Client: A tryptophan sits in a helix at this site on very short patch repair endonuclease, a bacterial DNA repair enzyme. I have a 78-residue minibinder to set against it.

Target: MDIFTPEKRSELMRKVKTSSTGPEVKLRRLLRVAGIRGYRIKNNLPGRPDVVFPKRKVAIFVDGCFWHGCPVCNKKPKTNAEFWRRKIKENRQRDARVDELLARQGWSVVRIWEHELKKAPQEAVARVIRALEGRSGL

Starting binder: MSEEYKEYERLFRIVSDPEISSEERVEAYKRLIRKIYKLFGEFAYDFVRDAAKYEDNEELRIFLEGAVEILEEEIEKQ

Predicted structure:
Amino acid sequence: MDIFTPEKRSELMRKVKTSSTGPEVKLRRLLRVAGIRGYRIKNNLPGRPDVVFPKRKVAIFVDGCFWHGCPVCNKKPKTNAEFWRRKIKENRQRDARVDELLARQGWSVVRIWEHELKKAPQEAVARVIRALEGRSGL
Amino acid sequence: MSEEYKEYERLFRIVSDPEISSEERVEAYKRLIRKIYKLFGEFAYDFVRDAAKYEDNEELRIFLEGAVEILEEEIEKQ
């Protein structure tokens, strides 16, 4: 897979502006179908959440199951296992720190596993709705 | 500690060091992505997307975001 030639890089930049296949795009489509508005996808918050609702201060991450250590998907490395377990543990510790930073800034954080979006998208959207409703009396 | 373990340590050090040139960091990212893809398949996508979120250098972040899209398209072709 030679995806990093200079020509490919220029193509990548153009595709990033027009692509509709990422998990944040899938979540955005689900929110739109559900009639949910008032979110943004660009931000400079800790951890750069995939979707943010600035008025309600709800931040949503779509976490990849491998790199963030999903307990359900829990793929176990067969080689250099200690190296990869340490990297995943570092990521989980970072995620916890990001959640705390956002909470201290008044944000509610929702983390959705990518497999949850694939297998149960309506339940994932329901979690977002509940978080937004929990903020409606603020 | 295996030779492969040492190579992963070296590559992760390079990609995280802001004093190393963007070109060297990009080449290290490409090597890491290829190695992770061979080991874990589509989960290389998770690595690249996560790296983009935490990359402070805008040029590197744009590169990583583009790599995410290409990996996703390549995986869907299979």

Consultant: Every structure and outcome here is computed; none of these binders has been made or tested. Each mutant is compared with the baseline, the best design so far.

Client: Binder Phe12, in helix 1, touches target Trp67, Phe83, Trp84 and Lys87. Phe40 meets target Phe66, Pro77 and Trp84, while Glu55 and Arg61 lie near target Arg48. Which way does affinity move with F12M/F40G/E55W/R61Q?

Consultant: Downward, in the prediction. The binder shifts pose: Met12 meets target Phe4, Arg9 and Leu12, Trp55 finds target Ile3, and Gly40 and Gln61 hold nothing. Removing both rings probably loosens the grip on the target's aromatic patch.

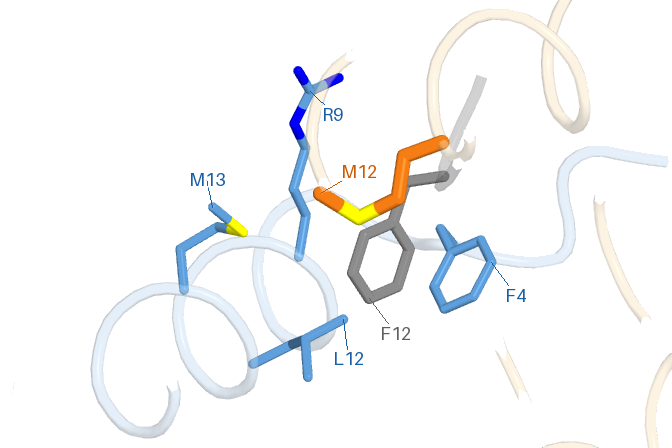
F12M by target Phe4, Arg9 and Leu12, with the old binder laid onto the new pose, the old side chain gray, the new orange and the target blue. Throughout, dashed lines are the polar contacts of just the one model drawn; the text follows the consensus of the predictions, so the two can differ.

Client: Binder Ser16 is free, Phe43 touches target Phe66 and Lys75, Ile62 grazes target Met13, and Ile70 meets target Ile3, Lys8 and Leu12. Is S16E/F43M/I62E/I70Y a poorer binder?

Consultant: No, it is predicted to be better and becomes the baseline. Glu16 forms a salt bridge with target Lys87, a plausible source of the gain. Met43 keeps target Phe66; Glu62 and Tyr70 make no lasting contact in this model.

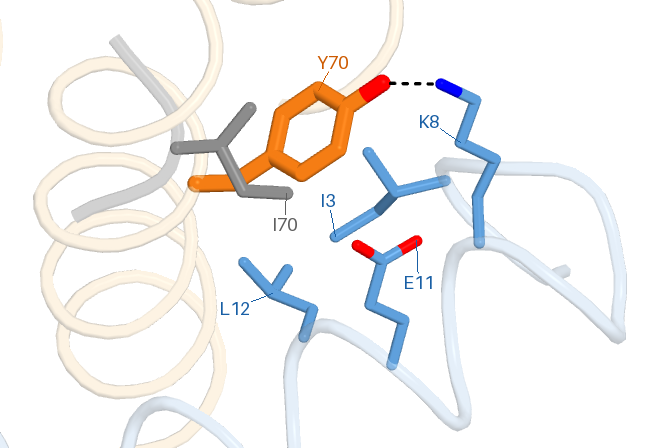
I70Y beside target Ile3, Lys8 and Leu12.

Client: Binder Tyr54, in helix 3, lies against target Gly47, Arg94 and Val98, hydrogen-bonding to the arginine. Asp56 brushes target Arg48, and Glu65 is free. Is Y54R/D56E/E65A better, worse or equivalent?

Consultant: Far worse, as modelled. Arg54 trades that hydrogen bond for a positive charge beside target Arg94, so repulsion is likely. The other replacements change little in their contacts.

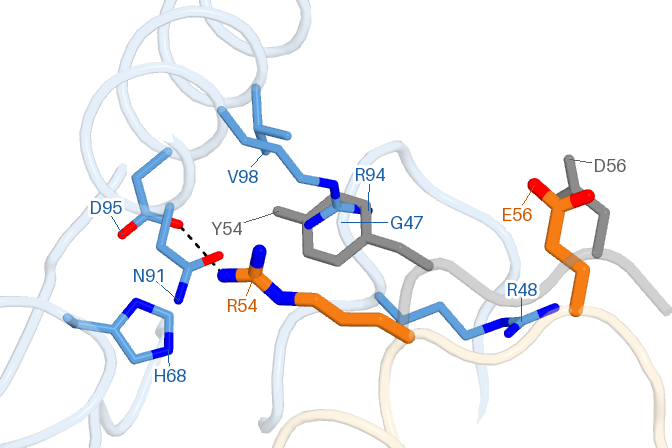
Y54R and D56E near target Arg48, Arg94 and Val98.

Client: Binder Glu4 hydrogen-bonds to target Asn80, Tyr5 rests on target Phe83, and Ile36 on target Trp84. Does E4Q/Y5F/I36Y gain affinity?

Consultant: No, predicted affinity falls sharply. Phe5 and Tyr36 keep their partners, Phe5 also reaching target Asn80, but Gln4 and binder Ser2 both lose their bonds to that asparagine. The start of helix 1 may have lost its anchor.

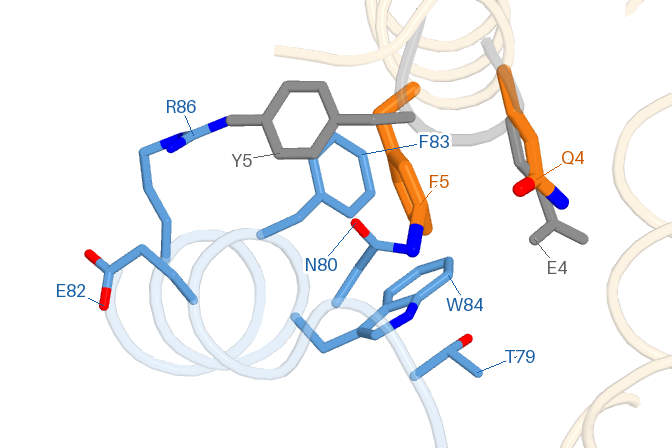
Y5F and E4Q near target Asn80 and Phe83.

Client: Binder Lys53 pairs with target Asp50 and contacts target Arg48, including through a backbone hydrogen bond. Phe63, Glu65 and Glu72 have no steady partners. Where does K53V/F63S/E65R/E72L take affinity?

Consultant: Steeply downward, by prediction. No reliable binding arrangement emerges, so the cause is uncertain, though valine cannot form the lysine's salt bridge.

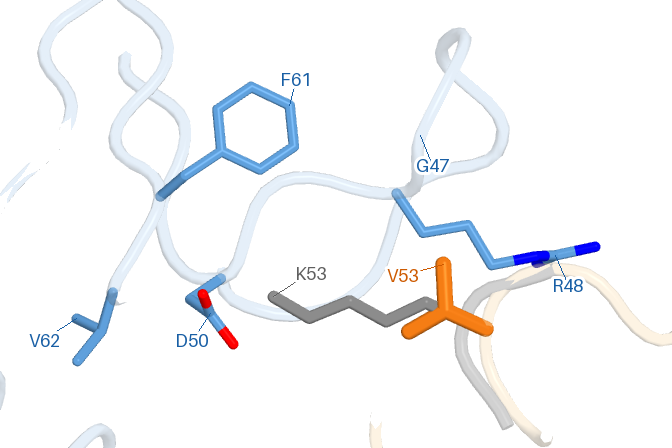
K53V with target Arg48 and Asp50.

Client: Binder Phe47 and Asp50 both touch target Trp67. The aspartate also hydrogen-bonds to target Trp67 and His68 and pairs with target Arg94; Glu73 is free. Does F47A/D50S/E73H bind more poorly?

Consultant: Yes, poorer binding is expected. Ala47 still touches target Trp67, and His73 meets target Lys15. Ser50 keeps only a hydrogen bond to target Arg94, while binder Tyr54 loses its own. A neutral serine probably cannot sustain the carboxylate's network.

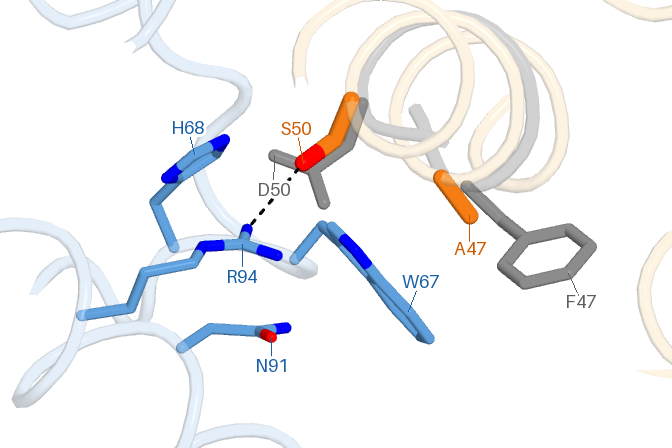
D50S and F47A near target Trp67, His68 and Arg94.

Client: Binder Tyr5 rests on target Phe83, and Phe40, in a loop, on target Phe66, Pro77 and Trp84. How do you rate Y5A/F40M?

Consultant: A better binder in the prediction, and the new baseline. Ala5 touches target Asn80 and Met40 target Lys75, while binder Leu39 gains target Pro77 and Asp46 gains target Trp67. Slimmer side chains may let their neighbours settle closer.

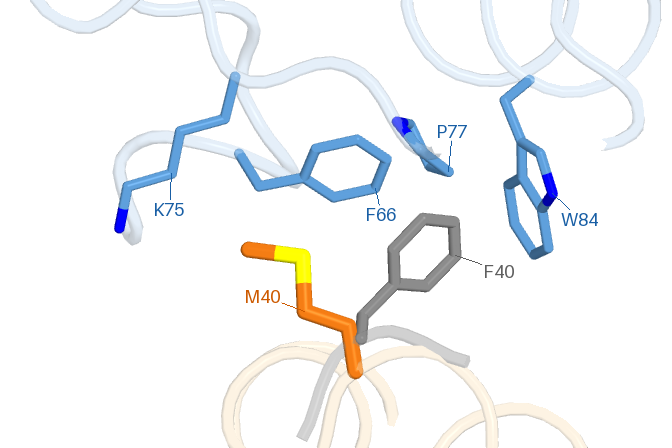
F40M near target Phe66, Lys75, Pro77 and Trp84.

Client: Binder Glu4 bonds to target Asn80, and Phe63, in helix 4, touches target Phe4. Does E4Q/F63Y improve affinity?

Consultant: No, computed affinity drops greatly. The pose changes, putting Gln4 by target Arg28 and Ile41, and Tyr63 on target Trp67, Phe83 and Trp84. E4Q again accompanies a large loss, though it never appears alone.

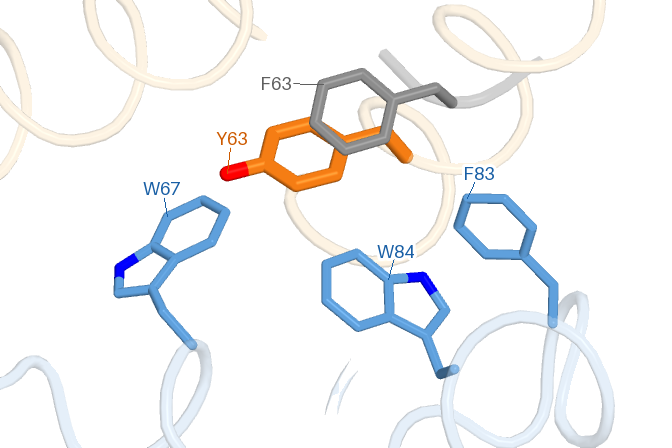
F63Y against target Trp67, Phe83 and Trp84, with the old binder laid onto the new pose.

Client: Binder Glu9 touches target Phe83. Arg49 pairs with target Glu24 and Asp50 and bonds to the target's Val62 backbone; Tyr54 holds target Arg94. Which direction for E9D/R49A/Y54R?

Consultant: Predicted affinity goes down. Asp9 only skims the target, Ala49 loses the arginine's contacts, and Arg54 again faces target Arg94. Poorer charge matching on helix 3 is the likely cause.

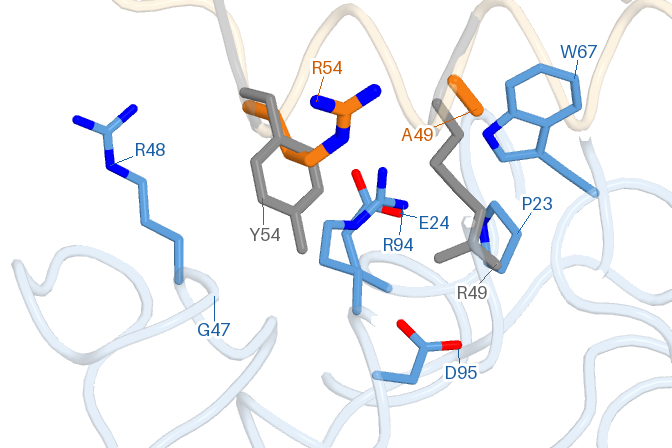
Y54R and R49A near target Glu24, Arg48 and Arg94.

Client: Binder Glu9 touches target Phe83, Phe47 meets target Trp67, and Gly66 grazes target Leu12 and Val16. Is E9A/F47Y/G66A weaker?

Consultant: No, it is modelled as stronger and becomes the baseline. Tyr47 keeps target Trp67, and both alanines make only light contact. Binder Ala5 gains target Phe83, Arg34 gains target Phe4, and Asp46 bonds to the target's Phe66 backbone. Alanine favors helices, especially over glycine, and may steady the fold.

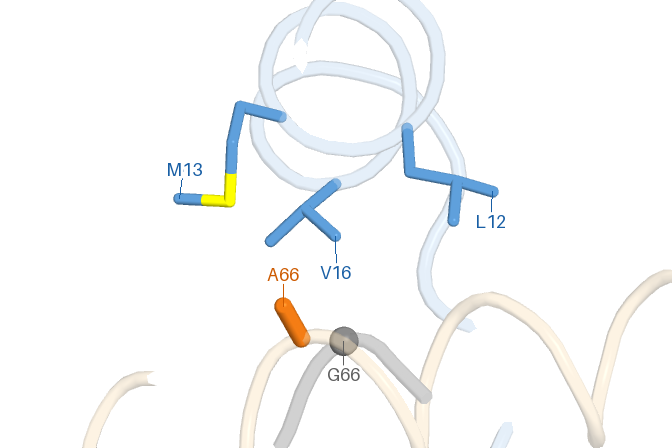
G66A near target Leu12, Met13 and Val16.

Client: Binder Ala9 skims target Phe83, Tyr45 touches target Pro23, Tyr54 holds target Arg94, and Glu69 meets target Val16. Is A9E/Y45V/Y54R/E69S better, worse or level?

Consultant: Much worse, by prediction, although Glu9 pairs with target Arg86. Val45 lets go, Ser69 hardly reaches the target, and Arg54 sits beside target Arg94. Lost packing and repulsion probably outweigh the new salt bridge.

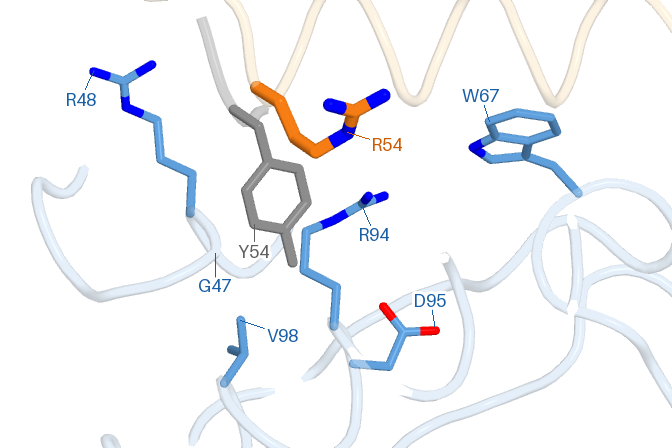
Y54R near target Gly47, Arg94 and Val98.

Client: Binder Ala9 skims target Phe83, and the backbone of loop residue Glu55 bonds to target Arg48. Is A9V/E55Y a gain?

Consultant: No, a large loss is predicted, with no dependable pose. Valine suits helices less than alanine does, but the contacts offer no explanation.

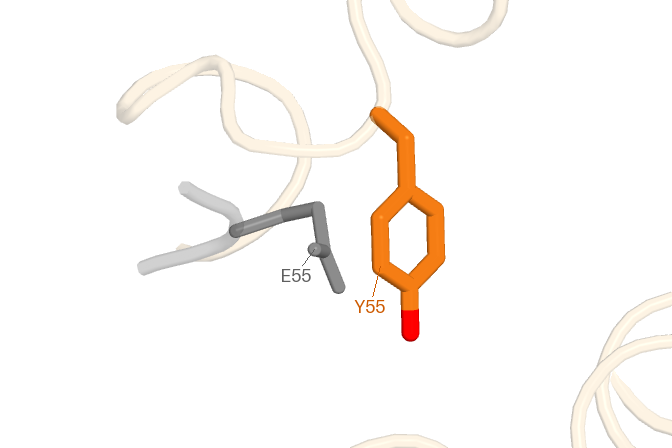
E55Y, with the mutant laid onto the earlier design's pose and no target residue close enough to draw.

Client: Binder Met43 now nestles among target Phe66, Trp67, Pro77 and Trp84. Glu4 bonds to target Asn80, Lys53 to target Arg48 and Asp50, and Glu76 to target Thr21. How does affinity respond to E4K/M43F/K53W/E76L?

Consultant: It falls a long way in the model. Phe43 touches only target Lys75, Lys4 and Trp53 make glancing contacts, and Leu76 makes none. Polar links disappear across the interface, so the blame is probably shared.

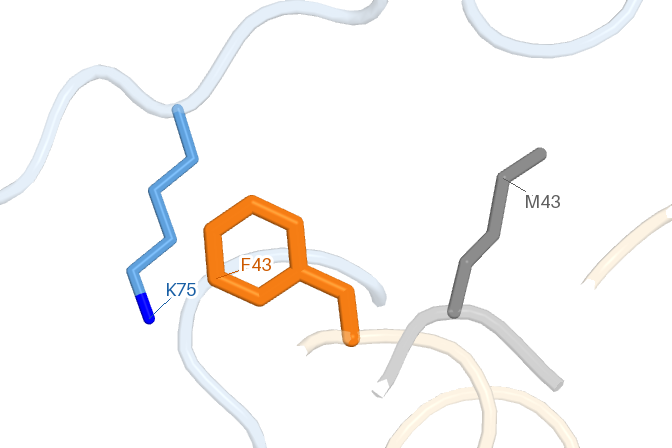
M43F beside target Lys75, with the old binder laid onto the new pose.

Client: Binder Phe63 touches target Phe4, and Glu73 pairs with target Lys15. Is F63V/E73R a poorer binder?

Consultant: No, it is predicted to be about equivalent, and the baseline stays. Val63 loses contact and Arg73 just brushes target Ser19, suggesting that these helix 4 contacts contribute little.

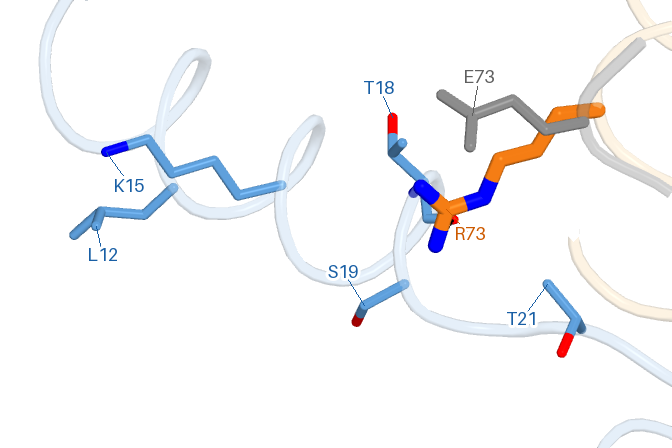
E73R near target Lys15 and Ser19.

Client: Binder Tyr8 lies on target Phe83 and Trp84. Asp46 touches target Gly64 and Trp67 and bonds to the target's Phe66 backbone, though near target Glu114. Arg49 pairs with target Glu24 and Asp50. Your verdict on Y8V/D46M/R49L?

Consultant: A far worse binder, as computed. Val8 keeps its partners, but Met46 and Leu49 merely rest against the target, and the bonds to target Asn80 vanish. Hydrophobic side chains seem poor substitutes for helix 3's salt bridges and hydrogen bonds.

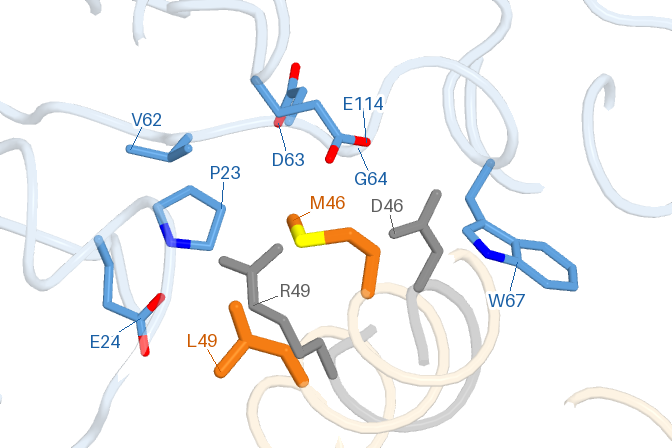
D46M and R49L near target Pro23, Glu24 and Gly64.

Client: Binder Met43 lies among the target's aromatic rings, Asp50 links target Trp67 and Arg94, and Tyr54 bonds to that arginine. Does M43F/D50H/Y54R raise affinity?

Consultant: No, predicted affinity is greatly reduced. Phe43 meets only target Phe66 and Lys75, and His50 touches target Trp67 without bonding. Target Arg94 loses its negative partner and gains a positive neighbour, probably a costly exchange.

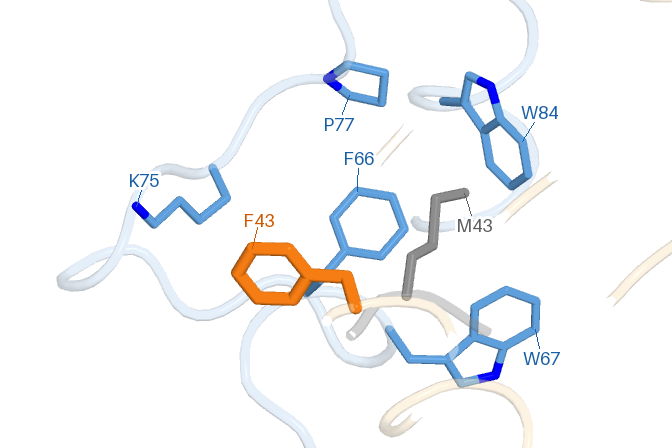
M43F near target Phe66, Trp67, Lys75 and Trp84.

Client: Binder Phe12 sits on the aromatic patch, Glu42 grazes target Lys75, Tyr47 touches target Trp67, and Tyr70 now meets target Ile3, Lys8 and Leu12. Up or down with F12W/E42W/Y47L/Y70I?

Consultant: Far down, in the prediction. Trp12 and Leu47 keep their partners, Trp42 finds none, and Ile70 drops target Lys8. Binder Asp46 loses its bond to the target's Phe66 backbone, so altered shapes around target Trp67 may displace helix 3.

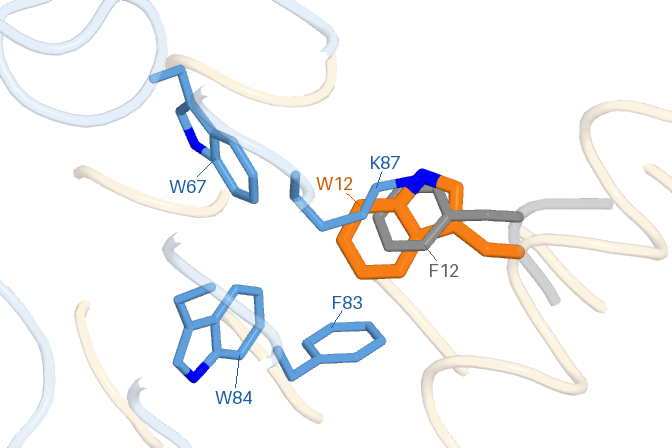
F12W against target Trp67, Phe83, Trp84 and Lys87.

Client: Binder Tyr8 covers target Phe83 and Trp84. Arg34, in helix 2, pairs with target Asp2 and touches target Phe4; Glu74 is free. Does Y8D/R34N/E74V bind less well?

Consultant: Yes, it is expected to. Asp8 leaves target Trp84 and bonds to target Asn80, which binder Ser2 and Glu4 release. Asn34 swaps its salt bridge for a bond to the target's Ile3 backbone, and Val74 stays free. A small charged residue probably covers aromatic rings poorly.

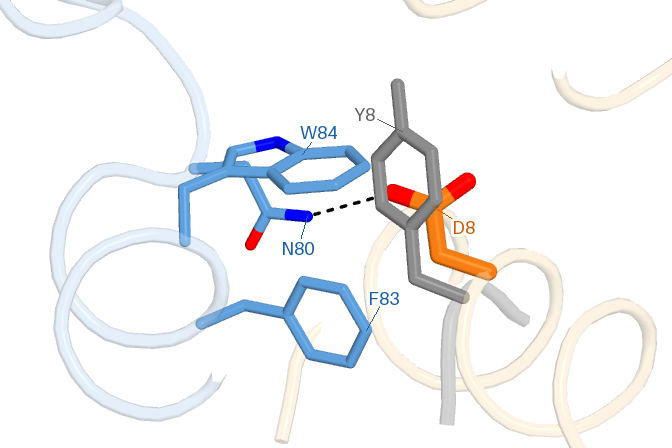
Y8D near target Asn80, Phe83 and Trp84.

Client: Binder Met43 and Tyr47 touch target Trp67, Tyr54 holds target Arg94, and Glu72 bonds to target Thr21 and Gly22. Is M43D/Y47W/Y54L/E72P better, worse or equivalent?

Consultant: Far worse by prediction, with no trustworthy pose. Charge in a hydrophobic pocket and proline in helix 4 are both plausible causes.

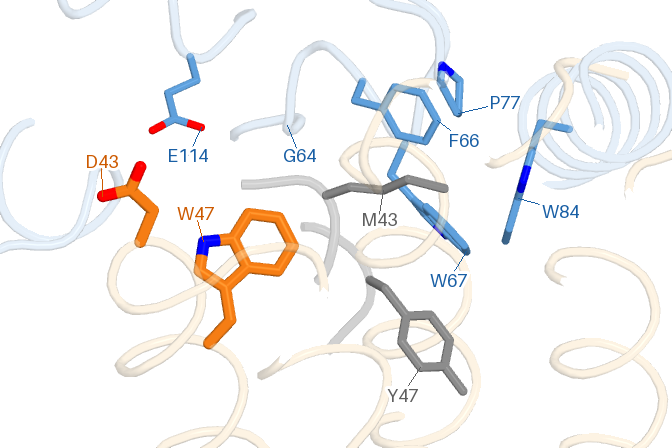
M43D and Y47W near target Phe66, Trp67 and Trp84, with the mutant laid onto the earlier design's pose.

Client: Which design is best overall?

Consultant: The one combining S16E/F43M/I62E/I70Y, Y5A/F40M and E9A/F47Y/G66A. It is predicted to bind far better than the start, with a confidently modelled interface.

Final binder: MSEEAKEYARLFRIVEDPEISSEERVEAYKRLIRKIYKLMGEMAYDYVRDAAKYEDNEELREFLEAAVEYLEEEIEKQ

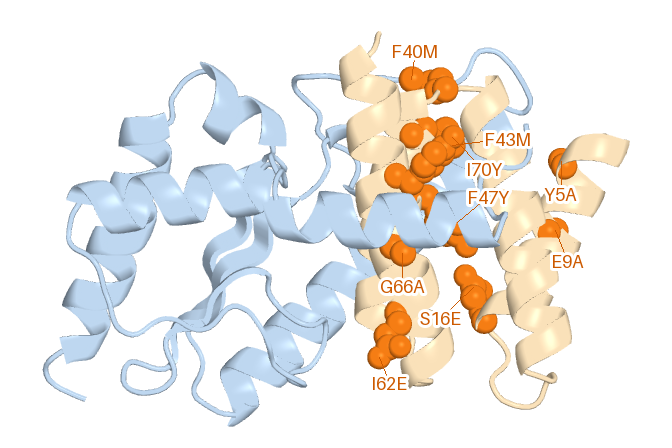
The final complex, with the target pale blue, the binder pale orange and side chains that differ from the start as orange spheres.

Client: What does this target want from a binder?

Consultant: The predictions favor hydrophobic cover for target Phe66, Trp67, Phe83 and Trp84: rings at binder positions 8, 12 and 47, and flexible methionines at 40 and 43. Around it, they favor matched polar partners: binder Asp46 for the target's Phe66 backbone, Arg49 and Lys53 for target Glu24 and Asp50, and binder Asp50 and Tyr54 for target Arg94. Binder Glu4 and Glu16 suit target Asn80 and Lys87, and alanine suits binder positions 5, 9 and 66.

They disfavor arginine at binder position 54, charge on the aromatic patch, and hydrophobic replacements for helix 3's charged residues. Binder positions 63 and 73 look tolerant of some change. Since the replacements come in groups, each individual preference remains an inference.